Biochemist: The target is the phosphohistidine phosphatase SixA from an Elusimicrobiota bacterium: MQVLIVRHAAAGDRAEWSKKGKPDEIRPLTQKGRDKWRQAAKGLCALVDKIDVIVSSPLARAIETADILHKRFPSAKLEKLEALRPGGEAAPVFARLGEADGPAVVAFVGHEPDLSALLARMLTGEPDSFADLRKGSTALVEFEAAPKPGRGVLRWLLQPSQLRRMA

The starting design is an 87-residue minibinder: MSEELRRLVEEFAEQVAGASESNALEVIEAGSRLITKILRARGIPALRRIMEETVRAGTQDAPDPALGELLAEWSIATVQRRLRRDQ

In silico complex, binder last:
Amino acid sequence: MQVLIVRHAAAGDRAEWSKKGKPDEIRPLTQKGRDKWRQAAKGLCALVDKIDVIVSSPLARAIETADILHKRFPSAKLEKLEALRPGGEAAPVFARLGEADGPAVVAFVGHEPDLSALLARMLTGEPDSFADLRKGSTALVEFEAAPKPGRGVLRWLLQPSQLRRMA
Amino acid sequence: MSEELRRLVEEFAEQVAGASESNALEVIEAGSRLITKILRARGIPALRRIMEETVRAGTQDAPDPALGELLAEWSIATVQRRLRRDQ
């Protein structure tokens, strides 16, 4: 099983958005964030043959990131998972991963610092983060057997500028 | 450090030294598998030291120094960003 861990693309300034009195959950990507992520997602096509399911945080910026990714992998199913919200628990994420078929490619779209802790759990079984994911970064983790904490092997972690160079 | 891990570190240093545009992804994947092994065997503080030293040694005679530095940055930047935040 292969797992892609995607941090959502660049969103609008949080402080400016808050001044408008609008909920953070609907704060959108910037145009520049969308454009850069489109190029990075094109670069992902050189690294990944398929995505079977894209599982997103329900926040707008994560959904927009997942939708752009889906345009490059249109056969992928789109799903939402509440556990991918900021502050969500890792156990439901591993439960969802365990429901997938063994040869599946699953993408998770979410937020920092939760995603770097999830990546650490996949590699070591513990949440102590060893790396940060920039907005639009992607990591590929491979599981030879059951997708359980501590059983994943990091294949690569690429920043958005590096992904764009693959396009 | 185990004999297996030492061999992988030496092998990765050689891959970095021989890195080119045509095999850059292969070198990145080797570094990423090594990150996983170092984390499990030694933990986060050792990861930074081992990866930085291994990549530095491998890039001294790289055929394309700019490409060698880019590949080192990809592997090291992953480690360095986290350690910088923890300081």

How does it sit?

Structural biologist: Its second helix lies along the target strand around Leu154 and Arg155, and its fourth reaches from the target's Phe130 loop to Met166. All structures and binding effects here are computed estimates, untested by experiment.

Biochemist: Each round replaces binder residues in the incumbent, the best design so far. What do Glu29Tyr, Thr36Ile and Arg82His do?

Structural biologist: Glu29 forms a salt bridge with target Arg155, while Thr36 and Arg82 hydrogen-bond to the target backbone at Leu154 and Ser129. The variant ranks far worse, with no reliable placement. Losing those polar links could explain it, but no single replacement can be blamed.

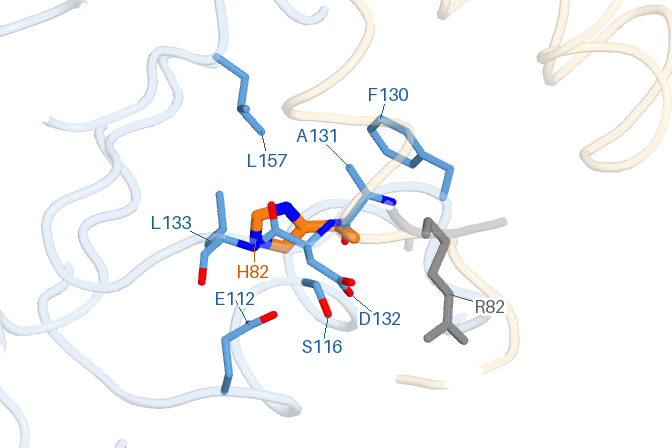
Arg82His overlaid on the earlier pose near target Phe130, Ala131 and Asp132, with the old side chain gray, the new orange and target residues blue. Here and below, any dashes link polar atoms that lie close in one sampled model; the text goes by what most predictions agree on, which may be fewer bonds.

Biochemist: And Ile44Gln with Leu70Phe?

Structural biologist: Ile44 rests against target Asp128 and Phe130; Leu70 grazes target Arg165. Predicted binding is improved, making this the incumbent. Gln44 adds hydrogen bonds to the target backbone at Asp128 and Ser129, and Phe70 covers target Gln162, Arg165 and Met166. Either the bonds or the broader ring could be responsible.

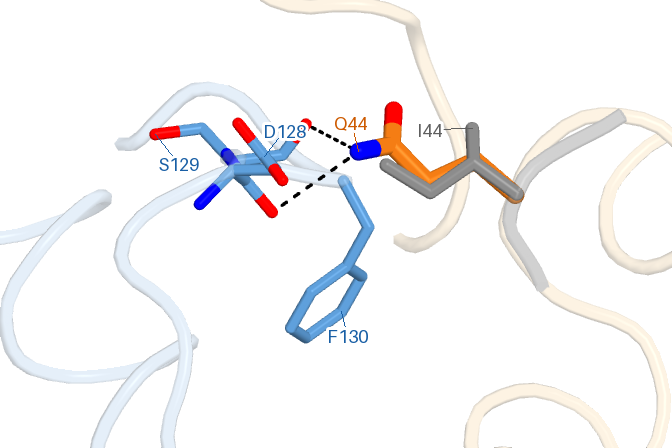
Ile44Gln beside target Asp128, Ser129 and Phe130.

Biochemist: What about Thr78Leu and Gln80Trp?

Structural biologist: Both original residues only brush the target around Phe130 and Ala131. The pair ranks worse. Leu78 meets target Leu157, while Trp80 finds no lasting partner, so the extra bulk apparently offers little.

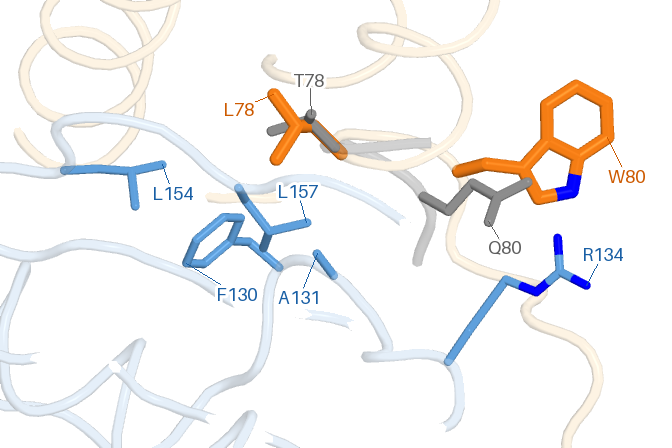
Thr78Leu and Gln80Trp near target Phe130, Ala131 and Leu157.

Biochemist: Leu39Ile with Arg82Tyr?

Structural biologist: Leu39 sits against target Thr124 and Phe130; Arg82 bonds to target Ser129 and touches Asp132. Predicted binding is sharply reduced. Ile39 keeps the same neighbors, but Tyr82 only leans on target Phe130. Arginine's lost hydrogen bond is a plausible cause, though isoleucine's different branching may contribute.

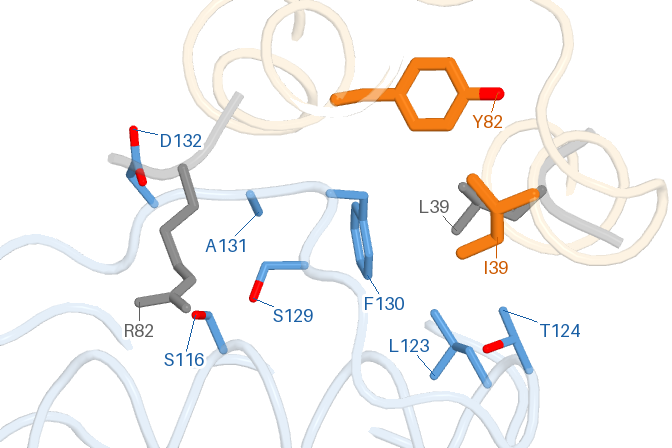
Leu39Ile and Arg82Tyr near target Thr124, Ser129 and Phe130.

Biochemist: How do Leu25Ile and Pro63Lys fare?

Structural biologist: Leu25 touches target Leu47, and Pro63, in a loop, has no steady partner. This version ranks better and takes over. Ile25 still meets Leu47, and Lys63 stays unengaged. Elsewhere, binder Trp74, Thr78 and Arg81 gain contacts while Glu29 and Arg33 lose some, so a subtle repositioning may be involved.

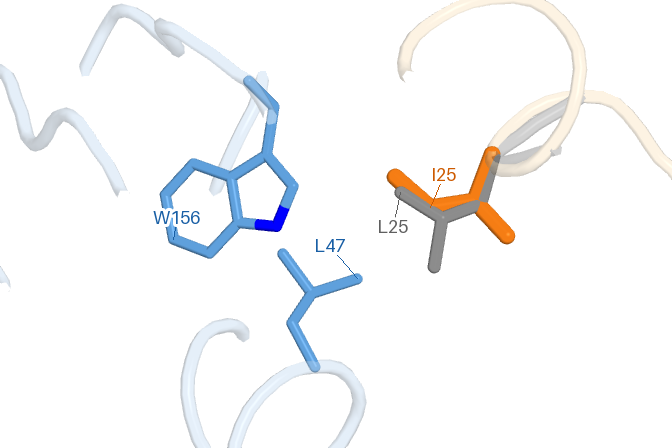
Leu25Ile near target Leu47 and Trp156.

Biochemist: Gln80Val and Arg84Glu?

Structural biologist: Gln80 skims target Phe130 through Asp132, and Arg84 skims Asp132. Together they reduce predicted binding. Neither new side chain holds a contact, and binder Arg81 and Arg82 lose hydrogen bonds to that loop. Adding negative charge near an aspartate may be unhelpful.

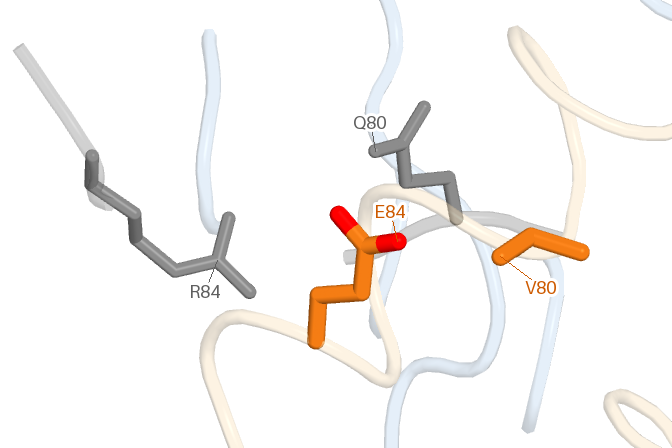
Arg84Glu and Gln80Val, with the old binder overlaid on the new pose and no target residue close enough to draw.

Biochemist: What happens with Arg33Gln and Thr78Trp?

Structural biologist: Arg33 lies near the like-charged target Arg155, and Thr78 now contacts target Leu157. The result ranks worse. Gln33 removes the charge pairing and meets target Val153, while Trp78 lies against target Phe130 and Ala131. Binder residues 44, 81 and 82 lose hydrogen bonds there, suggesting the large ring disturbs the fit.

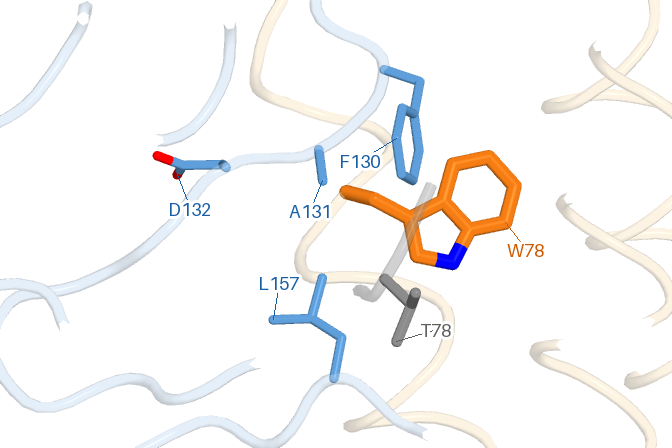
Thr78Trp near target Phe130, Ala131 and Leu157.

Biochemist: And Ile35Ser with Leu39Gln?

Structural biologist: Ile35 lightly touches target Phe130 and Leu154, and Leu39 presses against target Thr124 and Phe130. Predicted binding is greatly reduced, and no dependable pose emerges. Polar side chains probably suit this greasy patch poorly.

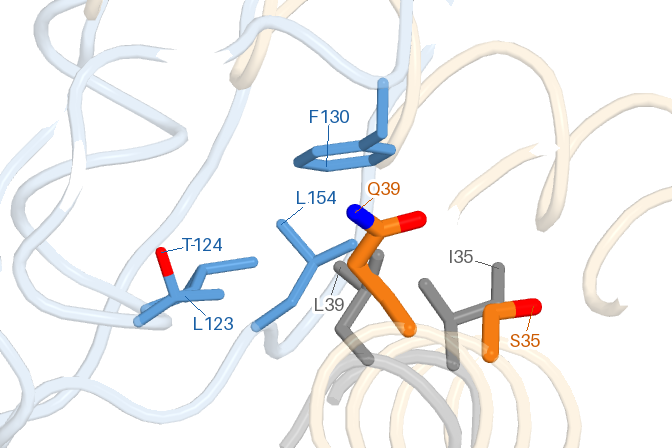
Leu39Gln and Ile35Ser overlaid on the earlier pose near target Thr124, Phe130 and Leu154.

Biochemist: Asp61Asn and Ala77Glu?

Structural biologist: Asp61 has no regular target contact, and Ala77 just reaches target Gln159. The variant ranks better and becomes the incumbent. Asn61 remains uninvolved, but Glu77 hydrogen-bonds to target Gln162. Its longer, polar side chain is the likelier contributor, though the two are not separated.

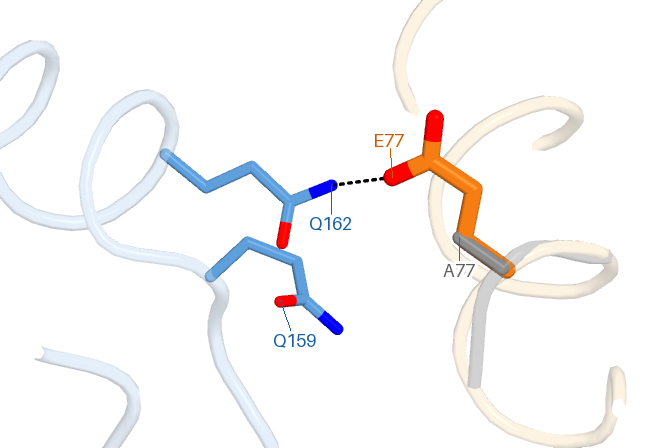
Ala77Glu near target Gln159 and Gln162.

Biochemist: What of Gly43Ser, Gln60Glu and Arg81Tyr?

Structural biologist: Gly43 and Gln60 have no steady partners. Arg81 lies along target Ser129 through Asp132, bonding to the Ser129 backbone and pairing with Asp132. Predicted binding is improved, and all three are carried forward. Ser43 and Glu60 remain unengaged, while Tyr81 covers the same stretch without those bonds. Binder Gln44 loses its hydrogen bonds, but Glu73 and Glu77 gain salt bridges to target Arg165 and Arg134, which may outweigh the losses.

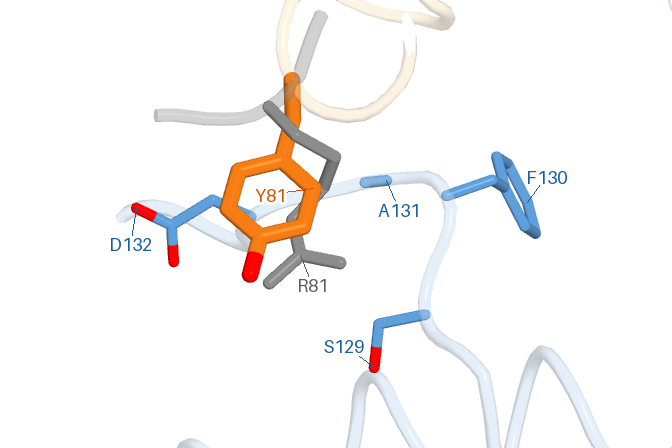
Arg81Tyr beside target Ser129 through Asp132.

Biochemist: Arg33Ala with Tyr81Glu?

Structural biologist: Arg33 touches target Val153 near Arg155, and Tyr81 covers the target's Phe130 loop. This ranks far worse. Ala33 makes only a backbone bond to target Leu154, Glu81 sits near the like-charged target Asp132, and binder Arg82 and Arg85 lose salt bridges to target Asp128. Repulsion and lost ring coverage are likely culprits.

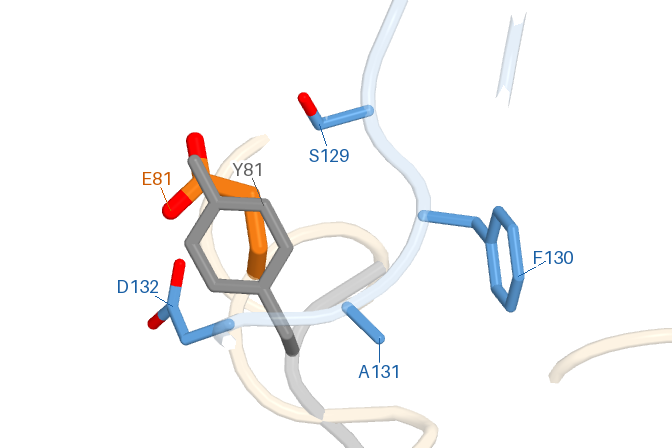
Tyr81Glu beside target Ser129 through Asp132.

Biochemist: How about Arg42Tyr and Thr78Ser?

Structural biologist: Arg42 grazes target Glu126, and Thr78 rests on target Leu157. Predicted binding is reduced. Tyr42 finds no stable contact, and Ser78 only brushes Leu157. Threonine may be the best-fitting size, although each alternative comes with another replacement.

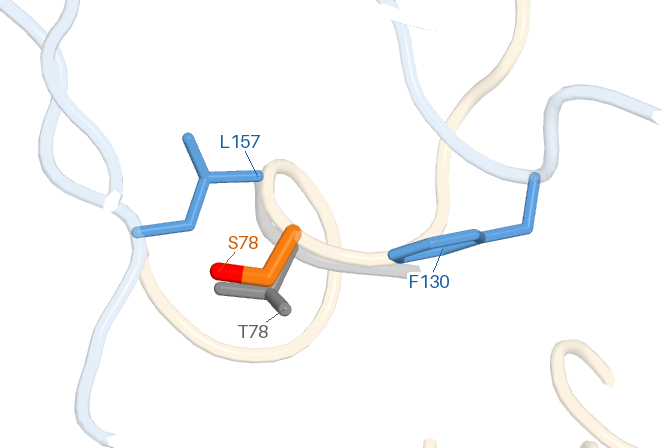
Thr78Ser near target Phe130 and Leu157.

Biochemist: Ser32Asn and Glu77Gln?

Structural biologist: Ser32 nestles against target Leu154 and Arg155, bonding to the latter's backbone; Glu77 pairs with target Arg134 and touches Gln159. The design ranks much worse. Asn32 keeps the bond and also reaches target Trp156, but neutral Gln77 loses the salt bridge, and binder Trp74 and Arg82 lose hydrogen bonds. Crowding, lost charge or both could be at work.

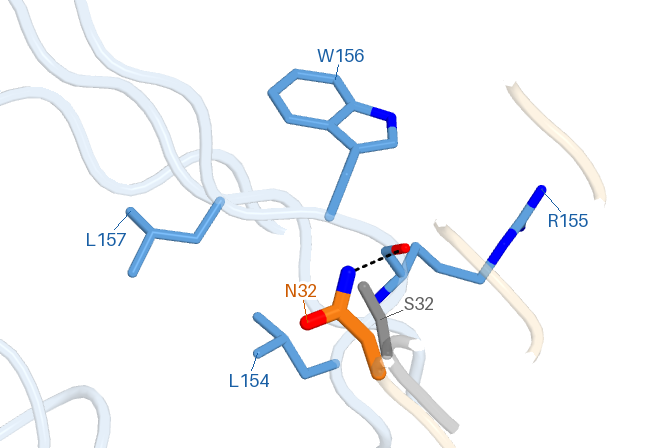
Ser32Asn beside target Leu154, Arg155 and Trp156.

Biochemist: And Ser32Thr, Leu39Asn and Glu77Arg?

Structural biologist: Ser32 and Glu77 hold those same contacts, and Leu39 meets target Phe130. Predicted binding is severely reduced, with no trustworthy arrangement. Added bulk at the strand, polarity beside Phe130 and positive charge near target Arg134 are all suspects.

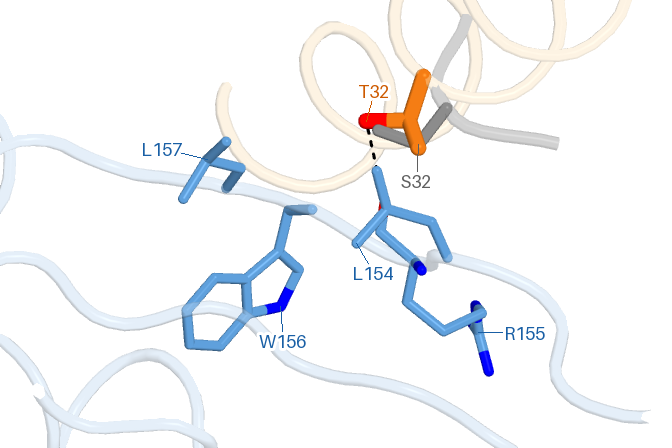
Ser32Thr beside target Leu154 through Leu157.

Biochemist: What do Ala66Glu and Trp74Met do?

Structural biologist: Ala66 has no consistent contact, while Trp74 hydrogen-bonds to the backbone of target Leu157. The pair ranks far worse. Glu66 hardly reaches target Arg165, Met74 just skims target Leu157 and Gln162, and binder Glu73 loses its salt bridge. Methionine lacks tryptophan's ring NH, which probably matters.

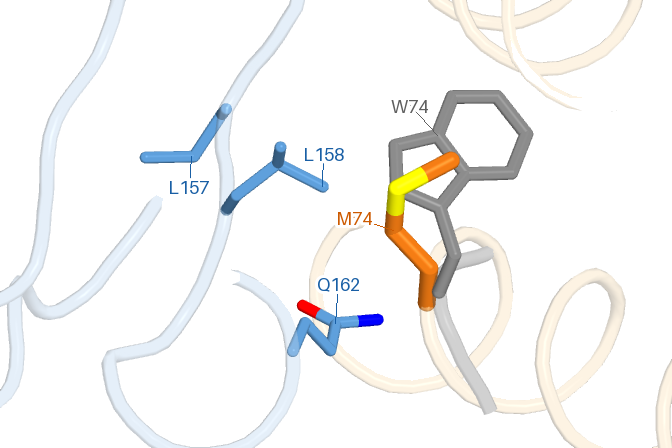
Trp74Met near target Leu157, Leu158 and Gln162.

Biochemist: Leu39Tyr with Arg40His?

Structural biologist: Leu39 lies against target Phe130, and Arg40 bonds to the target backbone at Leu123, Gly150 and Gly152. Predicted binding is greatly reduced, leaving no credible pose. Histidine presumably cannot span those sites, and tyrosine may not fit leucine's space.

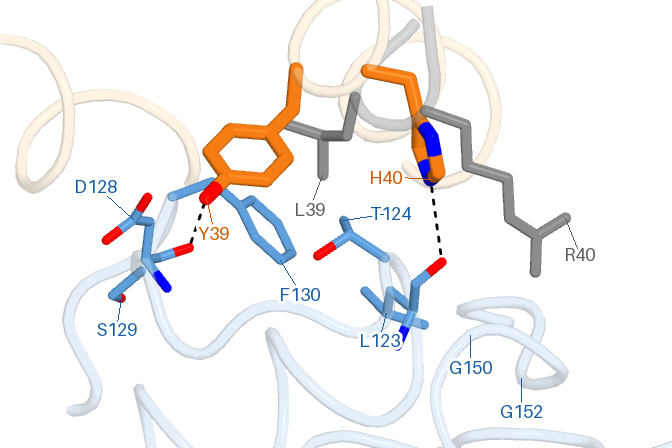
Arg40His and Leu39Tyr overlaid on the earlier pose near target Leu123, Phe130, Gly150 and Gly152.

Biochemist: Which design comes out on top?

Structural biologist: The incumbent from round ten ranks far better than the start, with a confidently predicted interface. It carries Leu25Ile, Gly43Ser, Ile44Gln, Gln60Glu, Asp61Asn, Pro63Lys, Leu70Phe, Ala77Glu and Arg81Tyr.

Its sequence is: MSEELRRLVEEFAEQVAGASESNAIEVIEAGSRLITKILRARSQPALRRIMEETVRAGTENAKDPALGEFLAEWSIETVQYRLRRDQ

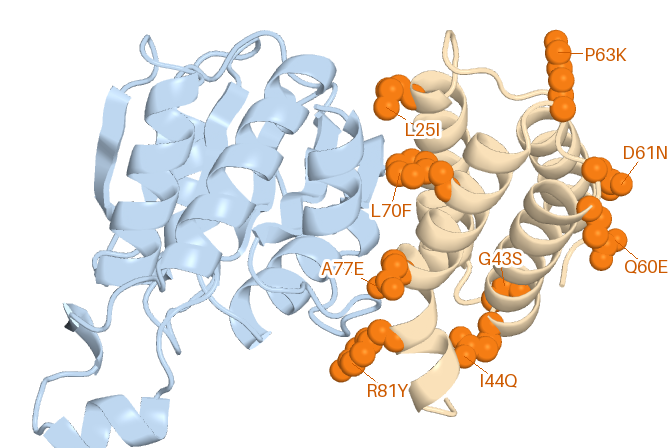
The final complex, with the target pale blue, the binder pale orange and side chains that differ from the start as orange spheres.

Biochemist: So what does this target want from a binder?

Structural biologist: Replacements always come in groups, so individual preferences are inferences. On the binder's second helix, the predictions favor Glu29 opposite target Arg155, small hydroxyl residues at 32 and 36 bonding to the strand's backbone, Leu39 against target Phe130, and the long Arg40 reaching target backbone groups.

On the binder's fourth helix, they favor aromatic rings at 70 and 81, Trp74 as a hydrogen-bond donor, and compact Thr78 against target Leu157. They also favor complementary charges: glutamates at 73 and 77 facing target Arg165 and Arg134, and arginines at 82 and 85 facing target Asp128.

They disfavor polar replacements for binder Leu39, extra bulk at 32 or 78, negative charge near target Asp132, and giving up side chains such as Arg40, Trp74 and Arg82 that bond to the target's backbone.